# Antibody Fv mutations against a Brevundimonas DUF4376 domain-containing protein

Target, the DUF4376 domain-containing protein from Brevundimonas: MPLTLNDALLAPGHPFTVGDIQYPANVLDLWPRADLEALGLVWVDPPADPEPTLEEAKTAARASVRAKRWESHIVVTFNGVAFASDDTAATRLVAAISARQIAQAMGLEAATATAGWEAKDGAMVPMTLNDQRGLLLAGVAKTQAAFNRQAELMGEIDAAETVEAVNAIDQDTGWPE

Starting Fv, with the heavy (H:) and light (L:) chains each numbered sequentially: VH: EVQLVQSGAEVKKPGASVKVSCKASGYTITDFLMYWVRQAPGQGLEWIGEIDPKDGSTNFNEKFKSRATLTVDTSTSTAYLELSSLRSEDTAVYYCARPGLEDYWGQGTLVTVSS VL: DIQMTQSPSSLSASVGDRVTITCKASQNVWTSLAWFQQKPGKAPKGLIRSTSSLQSGVPSRFSGSGSGTDFTLTISSLQPEDFATYYCQQYDDPQRTFGQGTKVEIK

All structures were computed, and every effect on binding is a prediction drawn from them rather than a measurement.

## Step 1: L:R96A

L:R96A, in CDR-L3, was predicted to be beneficial and became the current lead. The starting Fv could not be placed reliably on the target, whereas the mutant could. L:Ala96 itself made no persistent target contact, so the gain may have come from removing a long, charged side chain that hindered docking.

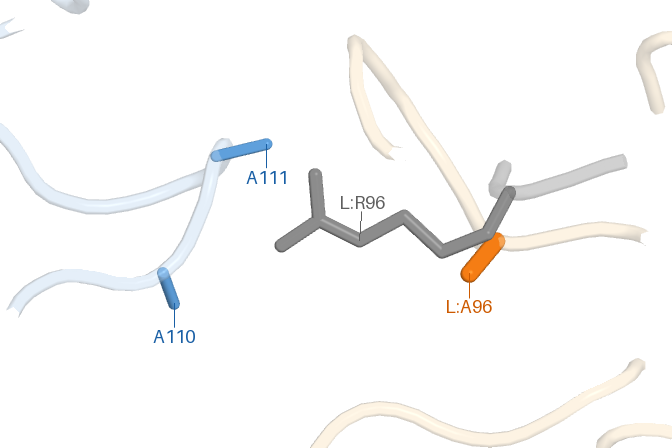
L:R96A near target Ala110 and Ala111, with the old side chain in gray, the new one in orange and target residues in blue. The close-ups each come from a single predicted structure, whose polar contacts are dashed; the discussion ignores those that don't recur across predictions.

## Step 2: H:I29L + H:P99F

H:I29L + H:P99F gave a poorer predicted binder and was dropped. In the current lead, H:Ile29 of CDR-H1 had no stable target contact, and H:Pro99 of CDR-H3 only grazed target Met106 and Gly107. The mutant had no well-defined binding mode. An aromatic ring may have crowded this part of the target, but the two mutations were not separated.

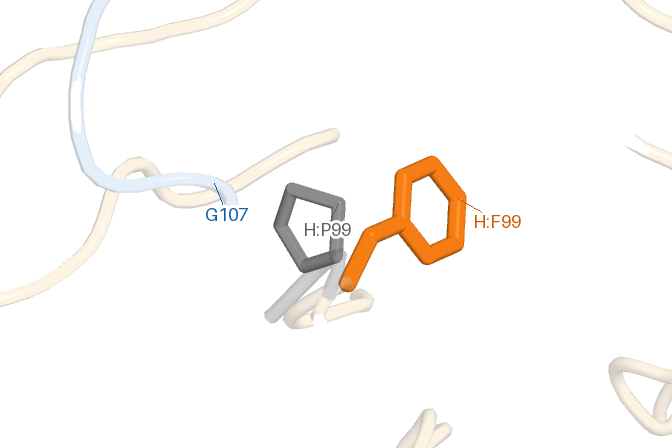
H:P99F beside target Gly107.

## Step 3: H:F32H + L:S32D

H:F32H + L:S32D was expected to enhance affinity, and both mutations were carried forward. In CDR-H1, H:His32 rested against target Leu108, as the phenylalanine had. In CDR-L1, the serine's marginal contact with target Arg133 became a salt bridge from L:Asp32, although nearby L:Trp30 lost a hydrogen bond to target Asn130. Pairing a carboxylate with the positively charged arginine was a plausible source of the gain, but neither mutation was tested alone.

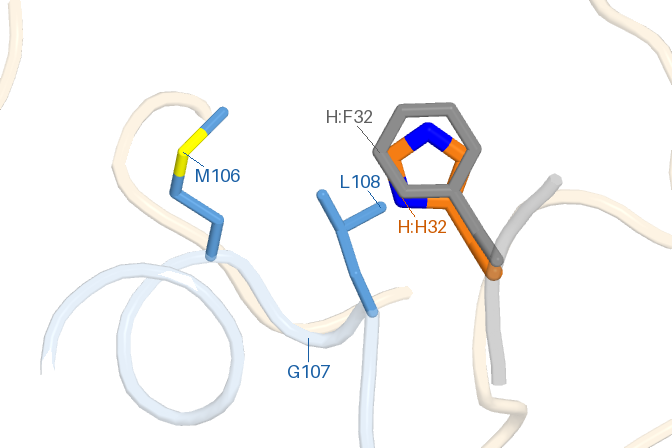
H:F32H with target Met106, Gly107 and Leu108.

## Step 4: H:D31T

H:D31T, in CDR-H1, was predicted to be neutral, and the current lead was unchanged. Aspartate and threonine both made only glancing contact with target Leu108, suggesting that the charge at this peripheral position mattered little.

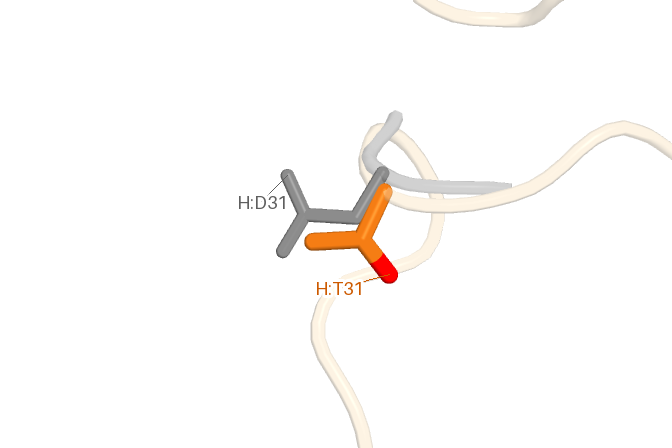
H:D31T, with no target residue near enough to be drawn.

## Step 5: L:W30E

L:W30E was expected to reduce affinity sharply and was rejected. L:Trp30 of CDR-L1 had lain against Arg133 and Leu137 on a target helix, and with glutamate the Fv could no longer be docked with confidence. A broad indole can cover both a leucine and the flank of an arginine. Glutamate, although opposite in charge to target Arg133, apparently could not replace that surface.

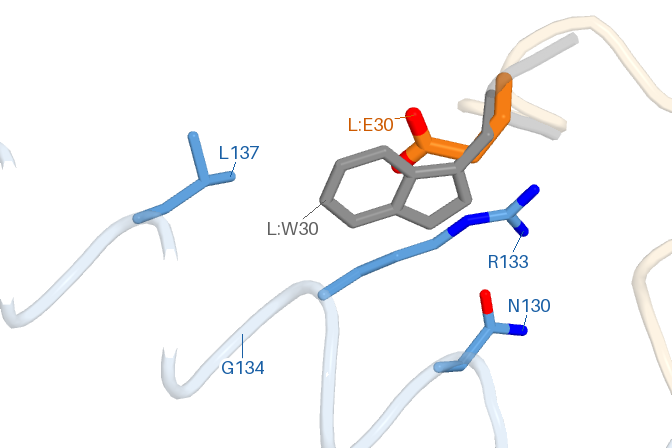
L:W30E with target Asn130, Arg133, Gly134 and Leu137.

## Step 6: L:Y91L

The CDR-L3 mutant L:Y91L was a poorer predicted binder and was set aside. The tyrosine had sat against target Ala105, whereas leucine only brushed target Ala111. Elsewhere, L:Arg49 lost its hydrogen bond to the backbone of target Ala105, and H:Asn59 gained one to target Thr112. The new bond seemingly did not offset the losses around Ala105.

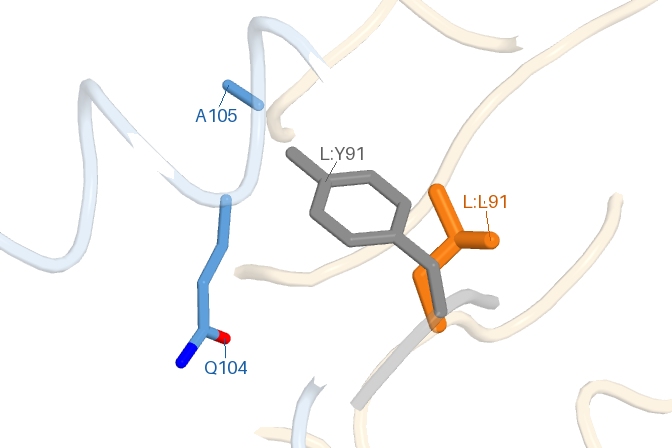
L:Y91L with target Gln104 and Ala105.

## Step 7: H:L33I + H:E50F

H:L33I + H:E50F was predicted to be deleterious and was not kept. In CDR-H1, H:Ile33 preserved the leucine's main-chain hydrogen bond with the backbone of target Gly107, along with its packing against target Gly107 and Ala110. In CDR-H2, H:Phe50 pressed against Ala110, which the glutamate had scarcely reached. These contacts did not explain the decline.

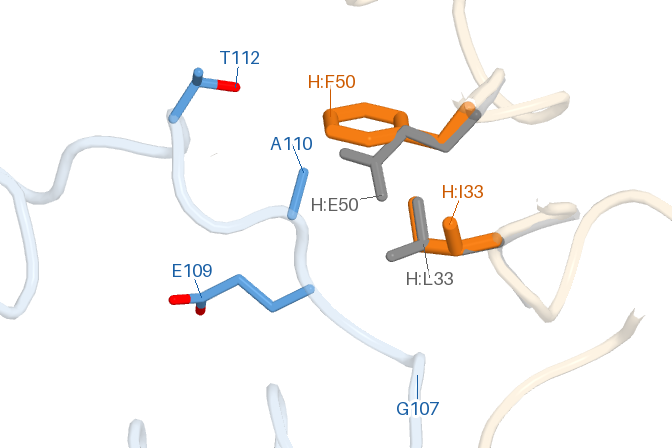
H:L33I + H:E50F with target Gly107, Glu109, Ala110 and Thr112.

## Step 8: H:L33F + H:L101H

H:L33F + H:L101H produced a much poorer predicted binder, so the current lead stood. H:Phe33 kept the backbone hydrogen bond with target Gly107, but its packing shifted from target Gly107 and Ala110 to Glu109 and Ala110. In CDR-H3, H:Leu101 had nestled against target Met106, a contact that the more polar histidine largely gave up. Added bulk at the target loop, lost hydrophobic contact with the methionine, or both could have been responsible.

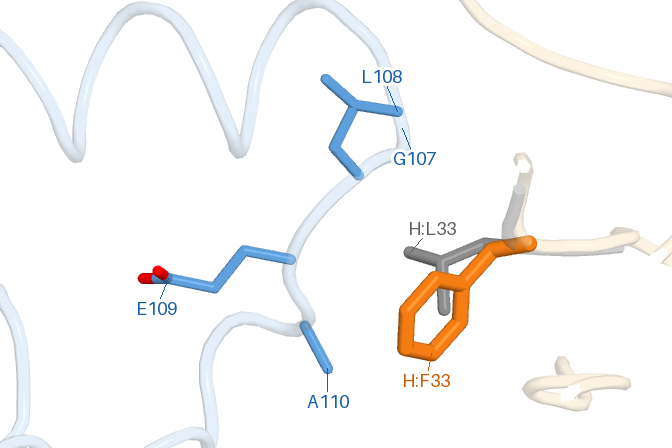
H:L33F with target Gly107, Leu108, Glu109 and Ala110.

## Step 9: H:P99I

H:P99I was expected to leave affinity essentially unchanged and was not adopted. Like proline, isoleucine only skimmed target Met106 and Gly107. The proline ring thus appeared dispensable, which pointed to the phenylalanine or to H:I29L as the difficulty in step 2.

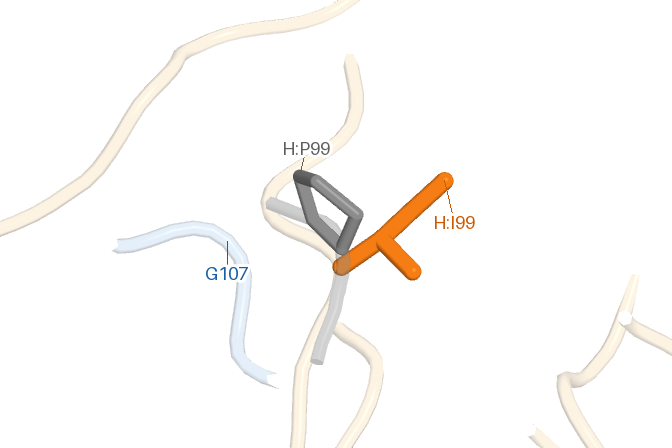
H:P99I beside target Gly107.

## Step 10: H:E50Y

H:E50Y was expected to reduce affinity, and the glutamate was retained. Tyrosine turned a faint contact with target Ala110 into close packing, as phenylalanine had in step 7. Both designs with an aromatic residue here therefore fared worse despite the added contact. The glutamate may have had a polar role within the Fv, but its target contacts offered no explanation.

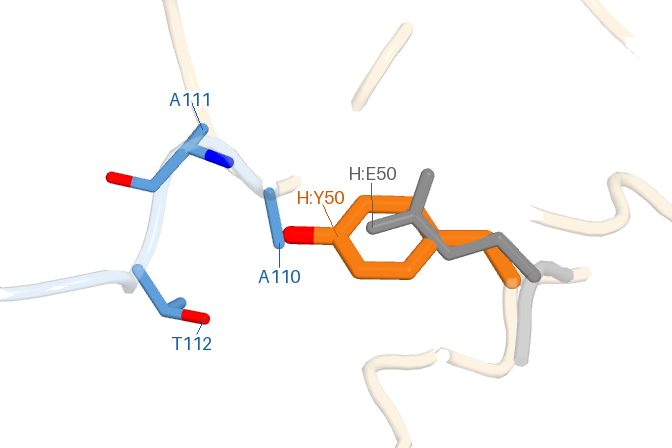
H:E50Y with target Ala110, Ala111 and Thr112.

## Step 11: L:W30G + L:D32N

L:W30G + L:D32N was predicted to be strongly deleterious and was discarded. Glycine removed the indole that covered target Arg133 and Leu137, while asparagine removed the charge needed for the salt bridge to Arg133. No reliable model of the complex emerged. As in step 5, losing the tryptophan might have been enough, so the cost of L:D32N remained unknown.

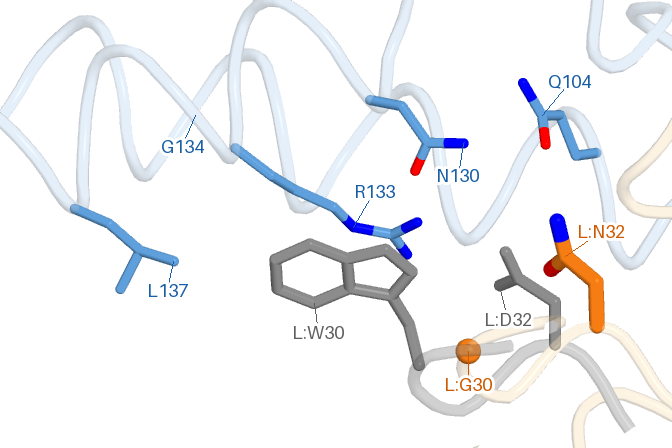
L:W30G + L:D32N with target Gln104, Asn130, Arg133, Gly134 and Leu137.

## Step 12: L:D32R + L:R49Y

The L:D32R + L:R49Y mutant was a far poorer predicted binder and was not pursued. In the current lead, L:Asp32 paired with target Arg133, while the framework residue L:Arg49 leaned on target Ala105 and hydrogen-bonded to its backbone. The mutant's placement on the target was uncertain. Repulsion between L:Arg32 and target Arg133 and loss of the backbone bond were both plausible causes.

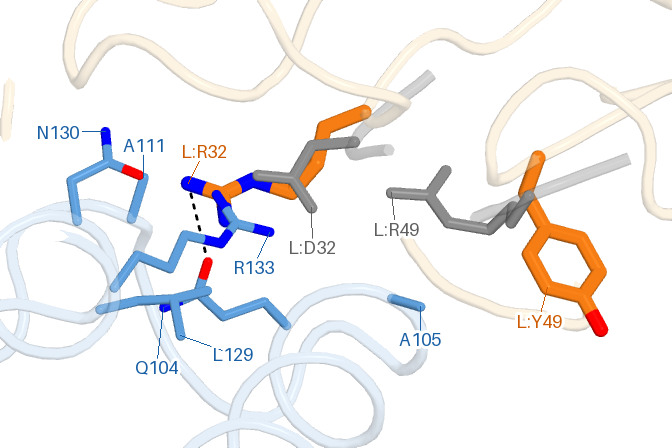
L:D32R + L:R49Y with target residues including Gln104, Ala105, Asn130 and Arg133.

## Step 13: H:L33W

H:L33W was expected to reduce affinity greatly, and the leucine stayed. Tryptophan still contacted target Ala110 but lost both the packing and the backbone hydrogen bond with target Gly107. Because glycine has no side chain, it allows a close main-chain approach, which the bulky indole probably prevented. Together with step 8, this suggested limited room at H:33.

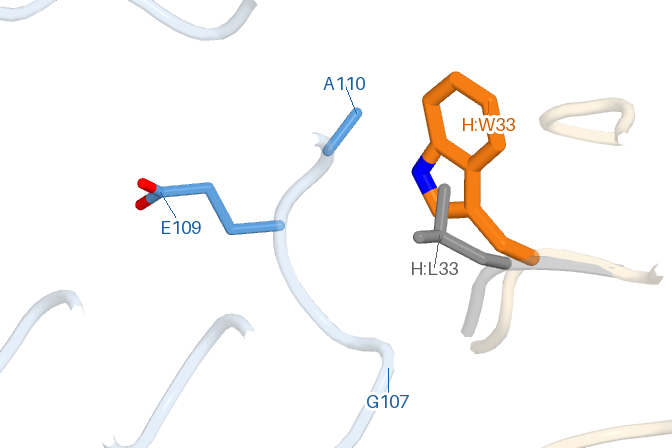
H:L33W with target Gly107, Glu109 and Ala110.

## Step 14: L:P94A

L:P94A, in CDR-L3, gave a better predicted binder and became the current lead. Proline had rested against target Thr112, whereas alanine made only light contact with target Ala111 and Thr112. However, H:Asn59 gained a hydrogen bond to Thr112, and the backbone of L:Asp92 gained one to target Asn130. Releasing the proline's backbone constraint may have let the surrounding interface settle more favorably.

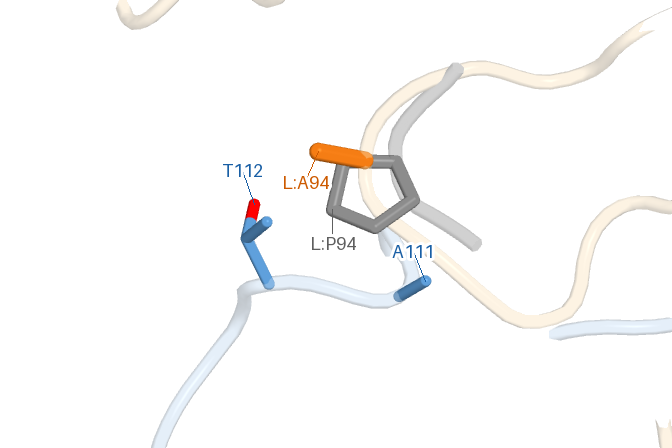
L:P94A with target Ala111 and Thr112.

## Step 15: H:D31T

Repeated on the updated lead, H:D31T was again predicted to be neutral and was left out. Both side chains only grazed target Leu108. This time H:Lys54 gained a hydrogen bond to the backbone of Leu108, with no evident net benefit.

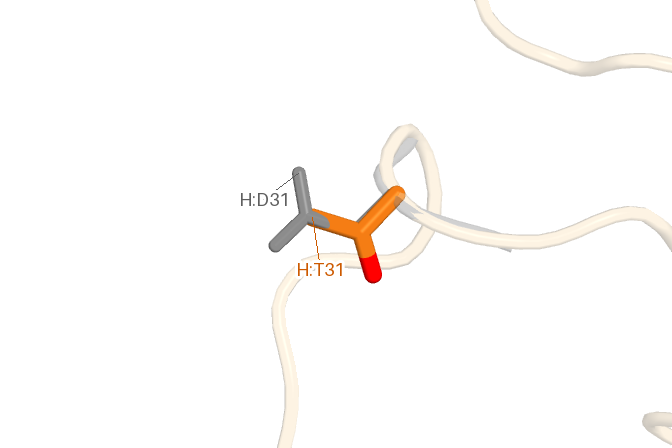
H:D31T, with no target residue within drawing range.

## Step 16: H:N59R

H:N59R, in CDR-H2, was predicted to be deleterious and was not retained. Arginine kept the asparagine's hydrogen bond to target Thr112 and added packing against it, so the contacts did not account for the result. The cost of ordering or desolvating a long, charged side chain was one possibility.

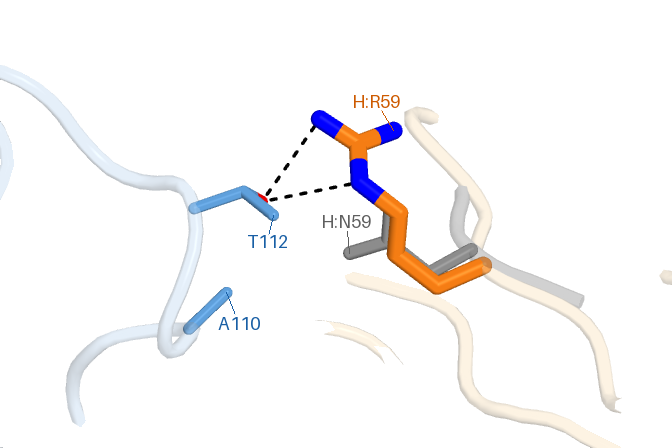
H:N59R with target Ala110 and Thr112.

## Final design: H:F32H + L:S32D + L:P94A + L:R96A

The lead from step 14 was the best design overall. It was a far better predicted binder than the starting Fv, although its interface was modelled with only moderate confidence.

Final sequence: VH: EVQLVQSGAEVKKPGASVKVSCKASGYTITDHLMYWVRQAPGQGLEWIGEIDPKDGSTNFNEKFKSRATLTVDTSTSTAYLELSSLRSEDTAVYYCARPGLEDYWGQGTLVTVSS VL: DIQMTQSPSSLSASVGDRVTITCKASQNVWTDLAWFQQKPGKAPKGLIRSTSSLQSGVPSRFSGSGSGTDFTLTISSLQPEDFATYYCQQYDDAQATFGQGTKVEIK

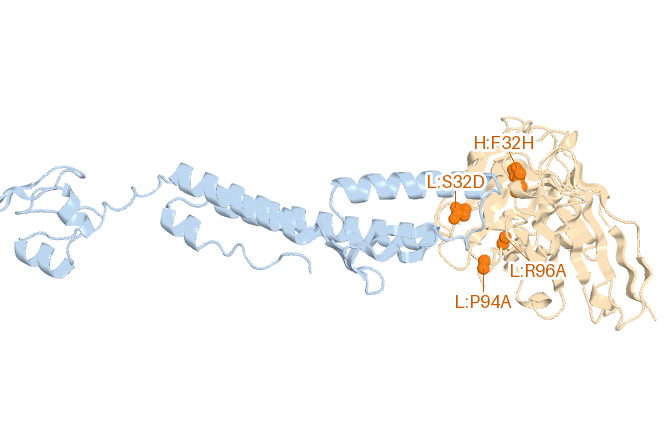
The final complex, with the target in pale blue, the Fv in pale orange and the side chains changed from the start as orange spheres.

## What the predictions favored

At the target helix bearing Asn130, Arg133 and Leu137, the predictions favored a large aromatic residue accompanied by acidic ones. L:Trp30 covered Arg133 and Leu137, L:Asp32 and L:Asp92 formed salt bridges with Arg133, and L:Asp92 also hydrogen-bonded to Asn130.

Along the target stretch from Ala105 to Thr112, they favored close packing and hydrogen bonds to the backbone. The ring of L:Tyr91 and the hydrogen-bond donor L:Arg49 engaged Ala105, hydrophobic H:Leu101 met Met106, and the ring of H:His32 met Leu108. A medium-sized aliphatic residue, H:Leu33, fitted against Gly107, Glu109 and Ala110 while bonding to the Gly107 main chain, and the short, polar H:Asn59 bonded to Thr112. Alanine was preferred to proline at L:94 and to arginine at L:96, probably for indirect reasons.

The predictions argued against replacing L:Trp30 with a small or acidic residue, placing leucine at L:91, or introducing tryptophan at H:33, an aromatic ring at H:50 or arginine at H:59. Replacing L:Asp32, L:Arg49 or H:Leu101 was also disfavored, though only tested in pairs of mutations. Added contact alone did not reliably make a better predicted binder.